# Antibody variants against a bacterial GST N-terminal domain-containing protein

The target, a bacterial GST N-terminal domain-containing protein: MECLGPAEEPAKDHLALYYFDGCPFCVRVMRAIDTLRLNVELRNIYENREYLNELREVRGRTTVPVLRITSADGEDRWMPESADIVRYLQATYGQAAA

The starting Fv, numbered sequentially along each chain (H: heavy, L: light; target residues take no prefix): VH: QVQLQESGPGLVKPSETLSLTCTVSGFTSTRPVDHWVRQAPGKGLEWLGVIDYDGFTIYNTPFTSRLTISVDTSKNQFSLKLSSVTAADTAVYYCARGDVDTIAHWGQGTLVTVSS VL: EIVLTQSPDFQSVTPKEKVTITCRASQSVSVSLHWYQQKPDQSPKLLIKHVSQSISGIPSRFSGSGSGTDFTLTINSLEAEDAATYYCQQSKGGISTFGQGTKLEIK

Modelled complex:
């Protein structure tokens, strides 16, 4: 017998984008987010030192953009590089955006 | 250490296309972000647009219909084309390379005059 | 479009004087505000990035402050070589604009 709460909530990834304003690489990612109508938490590293420190701790550097993908079971994936991020978002969410 | 040099015709006729090339030498970023900025004689700085290493562009709103910025990474060059020019496009044109945060390295600028 | 309005347009200044230049944005640019110096017949030079961050090789008499919409460049003890035009630049959202410039001349 299957005991499930709302099945769709546990499967939903949480997306956070580490960025700063004026970074063209970050703008590229944010445009993809907007086109795909995705819900992505924006974490500006120059407005909150905590975000800058997270990047340094996890990645050993503070370069942006970085997409943090947290799965429903709490597993984190930290994806750098704007081109890779855009490719991932398009591949993962592009057909479902309609 | 990074050096940028604009090149192209200094005189362009009205309604024609202004075309410039920026050649970058010295230290090379693996992920350059390159800008065009212009300055009409006696006037302030006007940002035209930016291109990244992957060819993604952002243009200033008044120029979206007339401006094309392109990059040739094999030659370490990027270029500007501005179509349908008028006397209002007479300016010193600067190419520049950004440190990811800012516009850190500037060329010397080249004057382009639009005149019959 | 985000418009940057500098004040004053022009100022005649004396060496050793403290000089302030303001830049006001038509909407918040957060901390994406930078300052440039341009001497006659020269290319612009980056002075201050992200409101207040120093740039290697720039004299410490230059400092910046502010946030959101109101920003200030300060020259704490003006030198004769600081006679130039100063520009603020915002980069929020990827489309940059410059202020109209502030020209400083030595008395």
């Amino acid at each position: 017998m299957e005991c499930l709460g709302p099945a769709e909530e546990p499967a939903k990834d949480h997306l956070a984008l580490y960025y700063f304003d004026g970074c063209p690489f970050c703008v590229r990612v944010m445009r993809a987010i907007d086109t795909l109508r995705l819900n992505v938490e924006l974490r500006n590293i120059y407005e909150n030192r905590e975000y800058l420190n997270e990047l340094r701790e996890v990645r050993g550097r503070t370069t942006v953009p970085v997409l943090r993908i947290t799965s429903a079971d709490g597993e984190d994936r930290w994806m750098p590089e704007s081109a890779d991020i855009v490719r991932y978002l398009q591949a993962t969410y592009g057909q479902a955006a309609a | 250490q990074v050096q940028l040099q604009e090149s192209g015709p200094g005189l362009v006729k009205p309604s024609e296309t202004l075309s410039l090339t920026c050649t970058v030498s010295g230290f090379t970023s693996t992920r350059p972000v390159d800008h065009w900025v212009r300055q009409a004689p006696g006037k302030g700085l006007e940002w035209l647009g930016v291109i990244d290493y992957d060819g993604f562009t952002i243009y200033n709103t008044p120029f979206t219909s007339r401006l094309t910025i392109s990059v040739d990474t094999s030659k370490n060059q990027f270029s500007l084309k501005l179509s349908s020019v008028t006397a209002a496009d007479t300016a010193v044109y600067y190419c520049a390379r950004g440190d990811v945060d800012t516009i850190a390295h500037w060329g010397q600028g080249t004057l382009v005059t639009v005149s019959s | 479009e985000i418009v940057l309005t500098q004040s004053p347009d022009f100022q005649s200044v004396t060496p050793k004087e403290k000089v302030t230049i303001t830049c006001r944005a038509s909407q918040s640019v957060s901390v994406s505000l930078h300052w440039y110096q341009q001497k006659p017949d020269q290319s612009p030079k980056l002075l201050i990035k992200h409101v207040s961050q120093s740039i290697s090789g720039i004299p410490s008499r230059f400092s910046g402050s502010g946030s959101g919409t109101d920003f200030t460049l300060t020259i704490n003890s003006l030198e004769a070589e600081d006679a130039a035009t100063y520009y603020c630049q915002q980069s929020k959202g990827g489309i940059s604009t410059f202020g109209q410039g502030t020209k400083l001349e030595i008395k």

Every structure here, like every gain, loss or lack of effect, is computed rather than measured.

## L:S91N

L:S91, in CDR-L3, makes a main-chain hydrogen bond to the backbone of the target's G22. With asparagine here, predicted binding is essentially unchanged, and the starting design remains the baseline. The new residue keeps that bond and also leans on G22, but L:S32 loses its hydrogen bond to the D21 backbone. The gain and the loss may simply cancel.

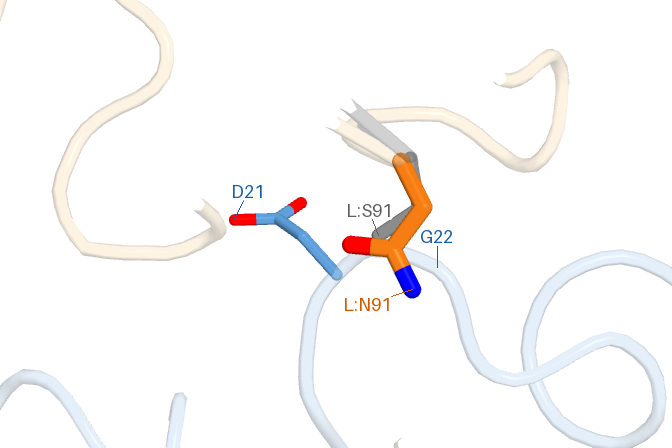
The L:S91N swap beside D21 and G22, with the old side chain in gray, the new one in orange and target residues in blue. Dashes in these pictures mark polar contacts in a single prediction; the text goes by what most predictions agree on, which may be fewer bonds.

## H:D52R

H:D52, in CDR-H2, rests against F25 on a target helix. The arginine mutant is predicted to bind far worse and is set aside. It has no reliable modelled placement, so there are no new contacts to read. Plausibly a long cation fits poorly where a short acid sat, especially with the target's R28 nearby.

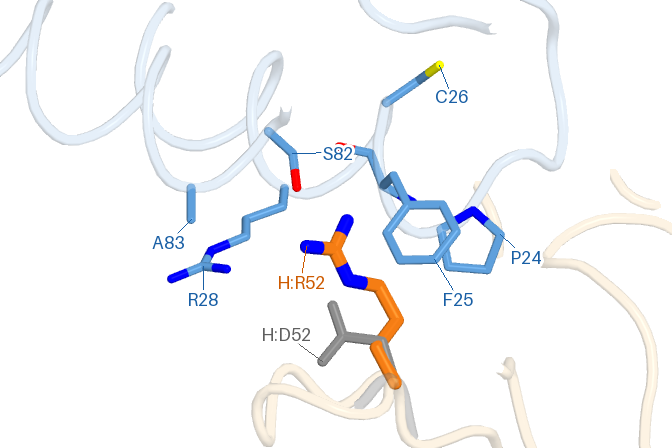
H:D52R laid onto the baseline pose, with target residues including P24, F25, R28 and S82.

## L:V31I

In CDR-L1, L:V31 lies against the target's Y46. Adding one carbon leaves the modelled interaction about as strong as before, so valine stays. Isoleucine still meets Y46, while the L:H50 contact with that tyrosine and the L:S91 bond to G22 drop out. The extra bulk seems tolerated without offering anything.

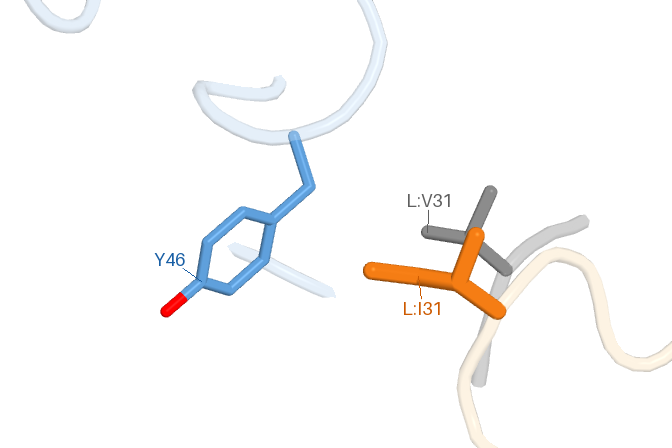
L:V31I next to the target's Y46.

## L:G94R

L:G94, in CDR-L3, only grazes G22 and V27. Arginine here is predicted to destabilize the complex severely, and the baseline keeps its glycine. The mutant's binding geometry is too uncertain to interpret. There may be little room for a side chain, and a positive one could also be repelled by the target's R31.

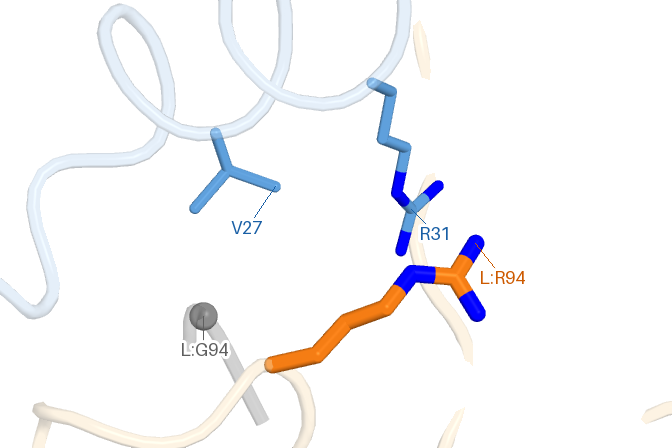
L:G94R superimposed on the baseline pose, with the target's V27 and R31.

## H:G98M

H:G98, in CDR-H3, makes no consistent contact with the target. The modelled interaction gets stronger with methionine, and this mutant becomes the baseline.

The new side chain just brushes F20, G22 and P24, but its surroundings adjust. H:D101 now lies against Y46 and hydrogen-bonds to it, and L:S32 trades its bond to the D21 backbone for another with the same residue. Meanwhile H:R31 comes off F25, and H:V100 off F20. Methionine probably fills a gap with flexible, nonpolar bulk, though the shifts around it may contribute.

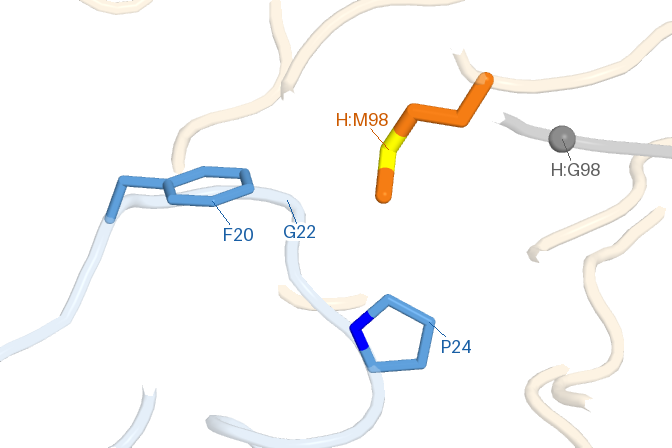
H:G98M with the target's F20, G22 and P24.

## H:D101M

Further along CDR-H3, H:D101 now touches F20 and Y46 and has its hydrogen bond to the latter. This swap is predicted to weaken binding sharply and is not kept. No dependable arrangement emerges for the complex. Either the loss of the carboxylate or the arrival of a longer side chain could be responsible, and this mutant alone cannot separate the two.

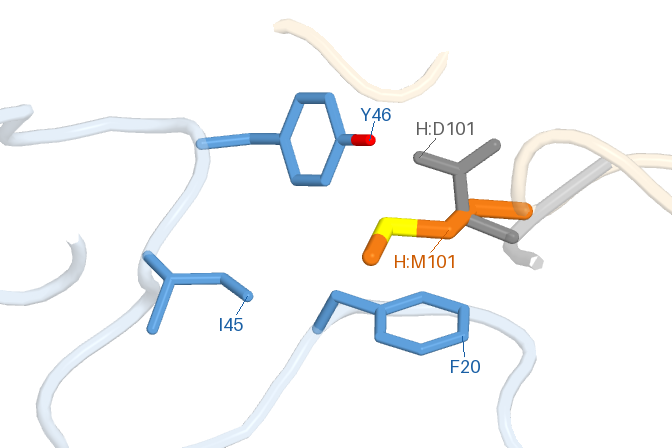
H:D101M with the target's F20, I45 and Y46.

## H:M98L

H:M98 sits in light contact with F20, G22 and P24. Replacing it with leucine is predicted to diminish binding, so methionine is retained. Leucine has no persistent contact with the target, although L:G93 picks up a backbone hydrogen bond to G22. Hydrophobicity alone appears insufficient: the longer, unbranched methionine may reach a surface that neither leucine nor glycine can.

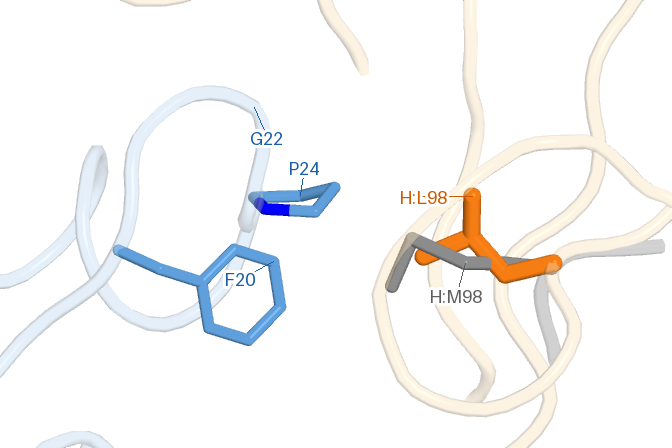
H:M98L beside the target's F20, G22 and P24.

## L:S91D

L:S91 still holds G22 through a backbone-to-backbone hydrogen bond. Aspartate is predicted to stabilize the complex, and it joins H:G98M in the baseline.

L:D91 sits against G22 without that bond. At D21, L:K92 exchanges a salt bridge for plain contact, and L:S32 loses some packing. These changes do not readily explain the gain. Since the similarly sized asparagine made no difference, the charge may matter, although that comparison predates H:G98M.

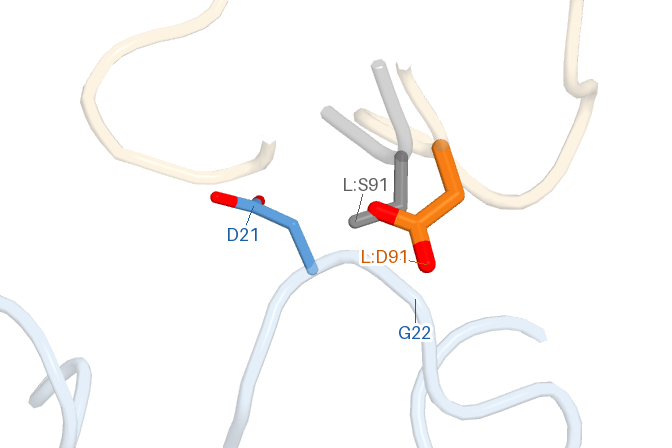
L:S91D near the target's D21 and G22.

## L:G94T

In the current baseline, the main chain of L:G94 hydrogen-bonds to that of D21. With threonine the modelled interaction gets weaker, and the swap is dropped. L:T94 lacks the bond and only skims the target's R31; new salt bridges from L:K92 to D21 and E47 do not compensate. Taken with the arginine result, this suggests that the loop needs glycine's small size or backbone freedom.

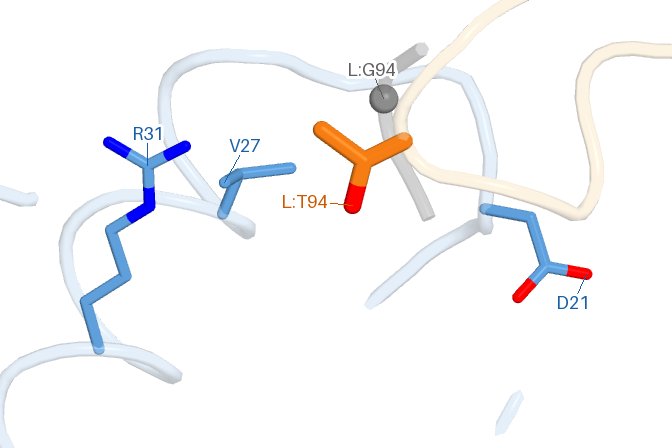
L:G94T with the target's D21, V27 and R31.

## H:Y53S

H:Y53, in CDR-H2, is one of the residues gathered around F25. The serine mutant is predicted to bind better and is carried forward as the baseline. Serine itself hardly reaches F25, but H:R31 regains its contact there. The bulky tyrosine may have been crowding the site, so that trimming it lets CDR-H1 settle against the phenylalanine.

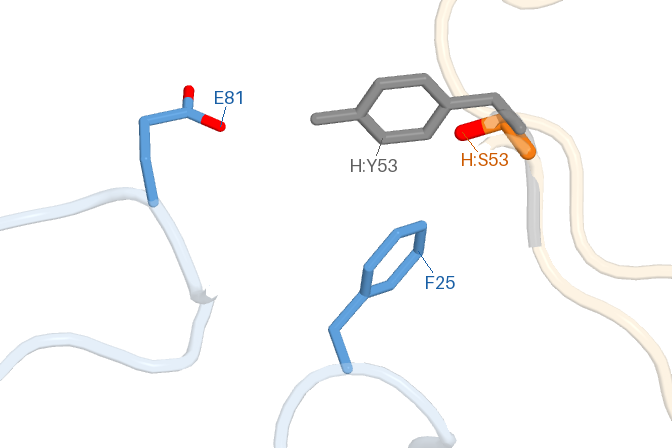
H:Y53S beside the target's F25 and E81.

## L:S32V

L:S32, in CDR-L1, forms a hydrogen bond with D21. Valine is predicted to diminish binding greatly, so serine stays. The valine touches D21 without bonding to it, and both the L:G94 backbone bond to D21 and the L:V31 contact with E47 disappear. A branched hydrocarbon against a carboxylate probably leaves the charge poorly satisfied and disturbs the neighboring loops.

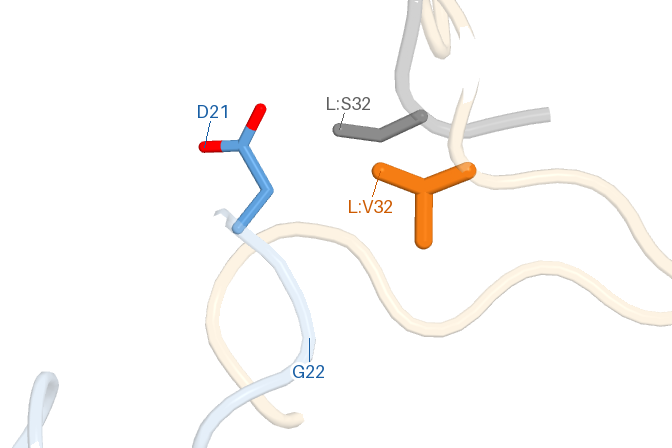
L:S32V with the target's D21 and G22.

## H:F56R

H:F56, in CDR-H2, spreads across the target helix, touching P24, V27, R28 and R31. The modelled interaction gets much weaker with arginine, and the baseline is unchanged. Of those partners only R28 remains, now with a like charge close by, and the L:G94 bond to D21 is also lost. The likely cost is twofold: broad aromatic coverage goes, and repulsion takes its place.

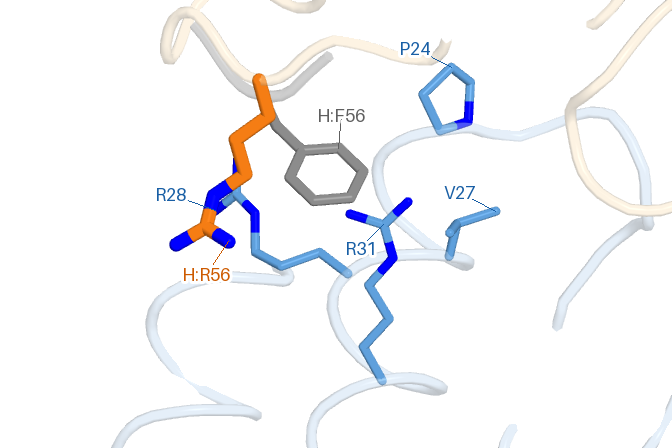
H:F56R against the target's P24, V27, R28 and R31.

## L:Q53E

L:Q53, in CDR-L2, has only a glancing contact with Y46. Glutamate is predicted neither to strengthen nor to weaken binding appreciably, and is not adopted. It lightly touches both Y46 and R49 but forms no salt bridge. This position is probably too peripheral for the added charge to count.

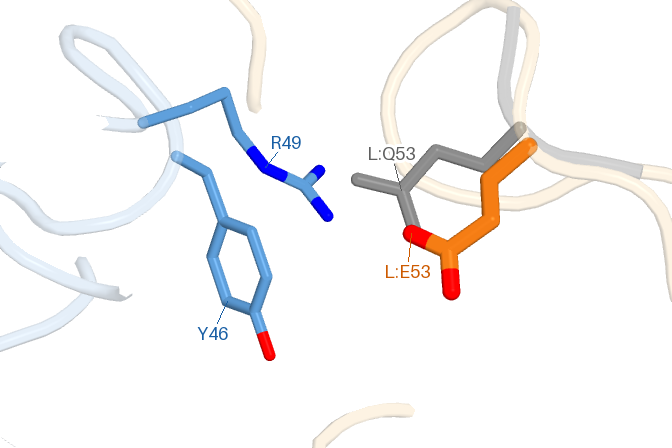
L:Q53E near the target's Y46 and R49.

## H:V50Y

H:V50, in CDR-H2, nestles against P24. Tyrosine is predicted to destabilize the complex, so valine is kept.

The ring still meets P24, and new contacts appear: H:M98 with P24, a salt bridge from H:D52 to R28, and a backbone bond from L:G93 to D21. However, H:F56 and H:I58 both lose P24, and L:V31 loses E47. The larger residue seems to displace neighbors that already fit the proline well.

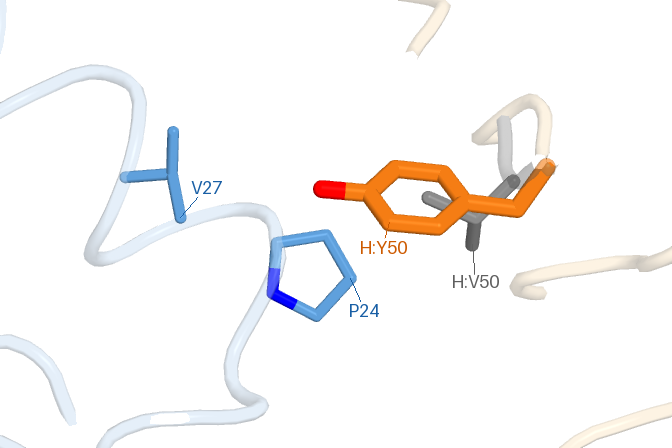
H:V50Y with the target's P24 and V27.

## H:D101G

H:D101 continues to contact F20 and Y46, hydrogen-bonding to the tyrosine. Without its side chain, the mutant is predicted to bind about as well, and the baseline stands. Glycine scarcely reaches either aromatic residue, but H:M98 closes on F20 and H:D52 on P24, perhaps making up the difference. The aspartate thus looks dispensable, which points to bulk as the likelier problem with methionine here.

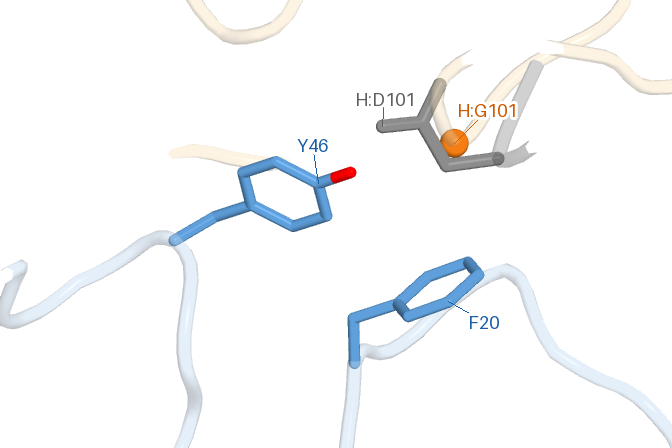
H:D101G beside the target's F20 and Y46.

## H:Y53S+H:G98M+L:S91D

The best design of the series carries these three swaps. It is predicted to bind far better than the start, with moderate confidence in the modelled interface.

Its sequence: VH: QVQLQESGPGLVKPSETLSLTCTVSGFTSTRPVDHWVRQAPGKGLEWLGVIDSDGFTIYNTPFTSRLTISVDTSKNQFSLKLSSVTAADTAVYYCARMDVDTIAHWGQGTLVTVSS VL: EIVLTQSPDFQSVTPKEKVTITCRASQSVSVSLHWYQQKPDQSPKLLIKHVSQSISGIPSRFSGSGSGTDFTLTINSLEAEDAATYYCQQDKGGISTFGQGTKLEIK

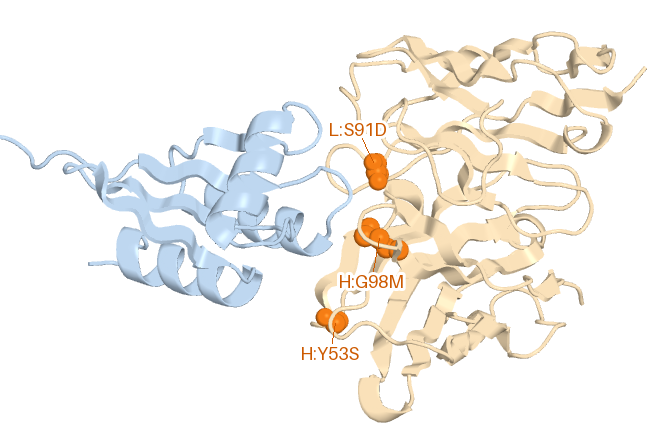
The whole final complex, with the target in pale blue, the binder in pale orange and the side chains of H:Y53S+H:G98M+L:S91D as orange spheres.

## What this target wants from a binder

On the helix bearing P24, F25, V27, R28 and R31, the predictions favor a closely fitted, largely nonpolar surface. The aromatic H:F56 spans it, with compact aliphatic residues at H:V33, H:V50 and H:I58. H:D52 sits by F25, and serine is preferred to tyrosine at H:53. Salt bridges from H:D54 to R28 and H:R31 to E81 complete this side, though no mutant tests them.

Along the loop from F20 to G22, the models prefer a long, flexible methionine at H:98, aspartate at L:91, a small hydrogen-bonding residue at L:32 and glycine at L:94. The contacts around Y46 look more forgiving, accepting isoleucine at L:31, glutamate at L:53 and glycine at H:101 without predicted gain.

The predictions argue against arginine at H:52, H:56 or L:94, near the helix's own arginines, and against a hydrophobic replacement for the serine that bonds to D21. They also disfavor extra bulk at H:50, H:101 and L:94, even where it brings new contacts elsewhere.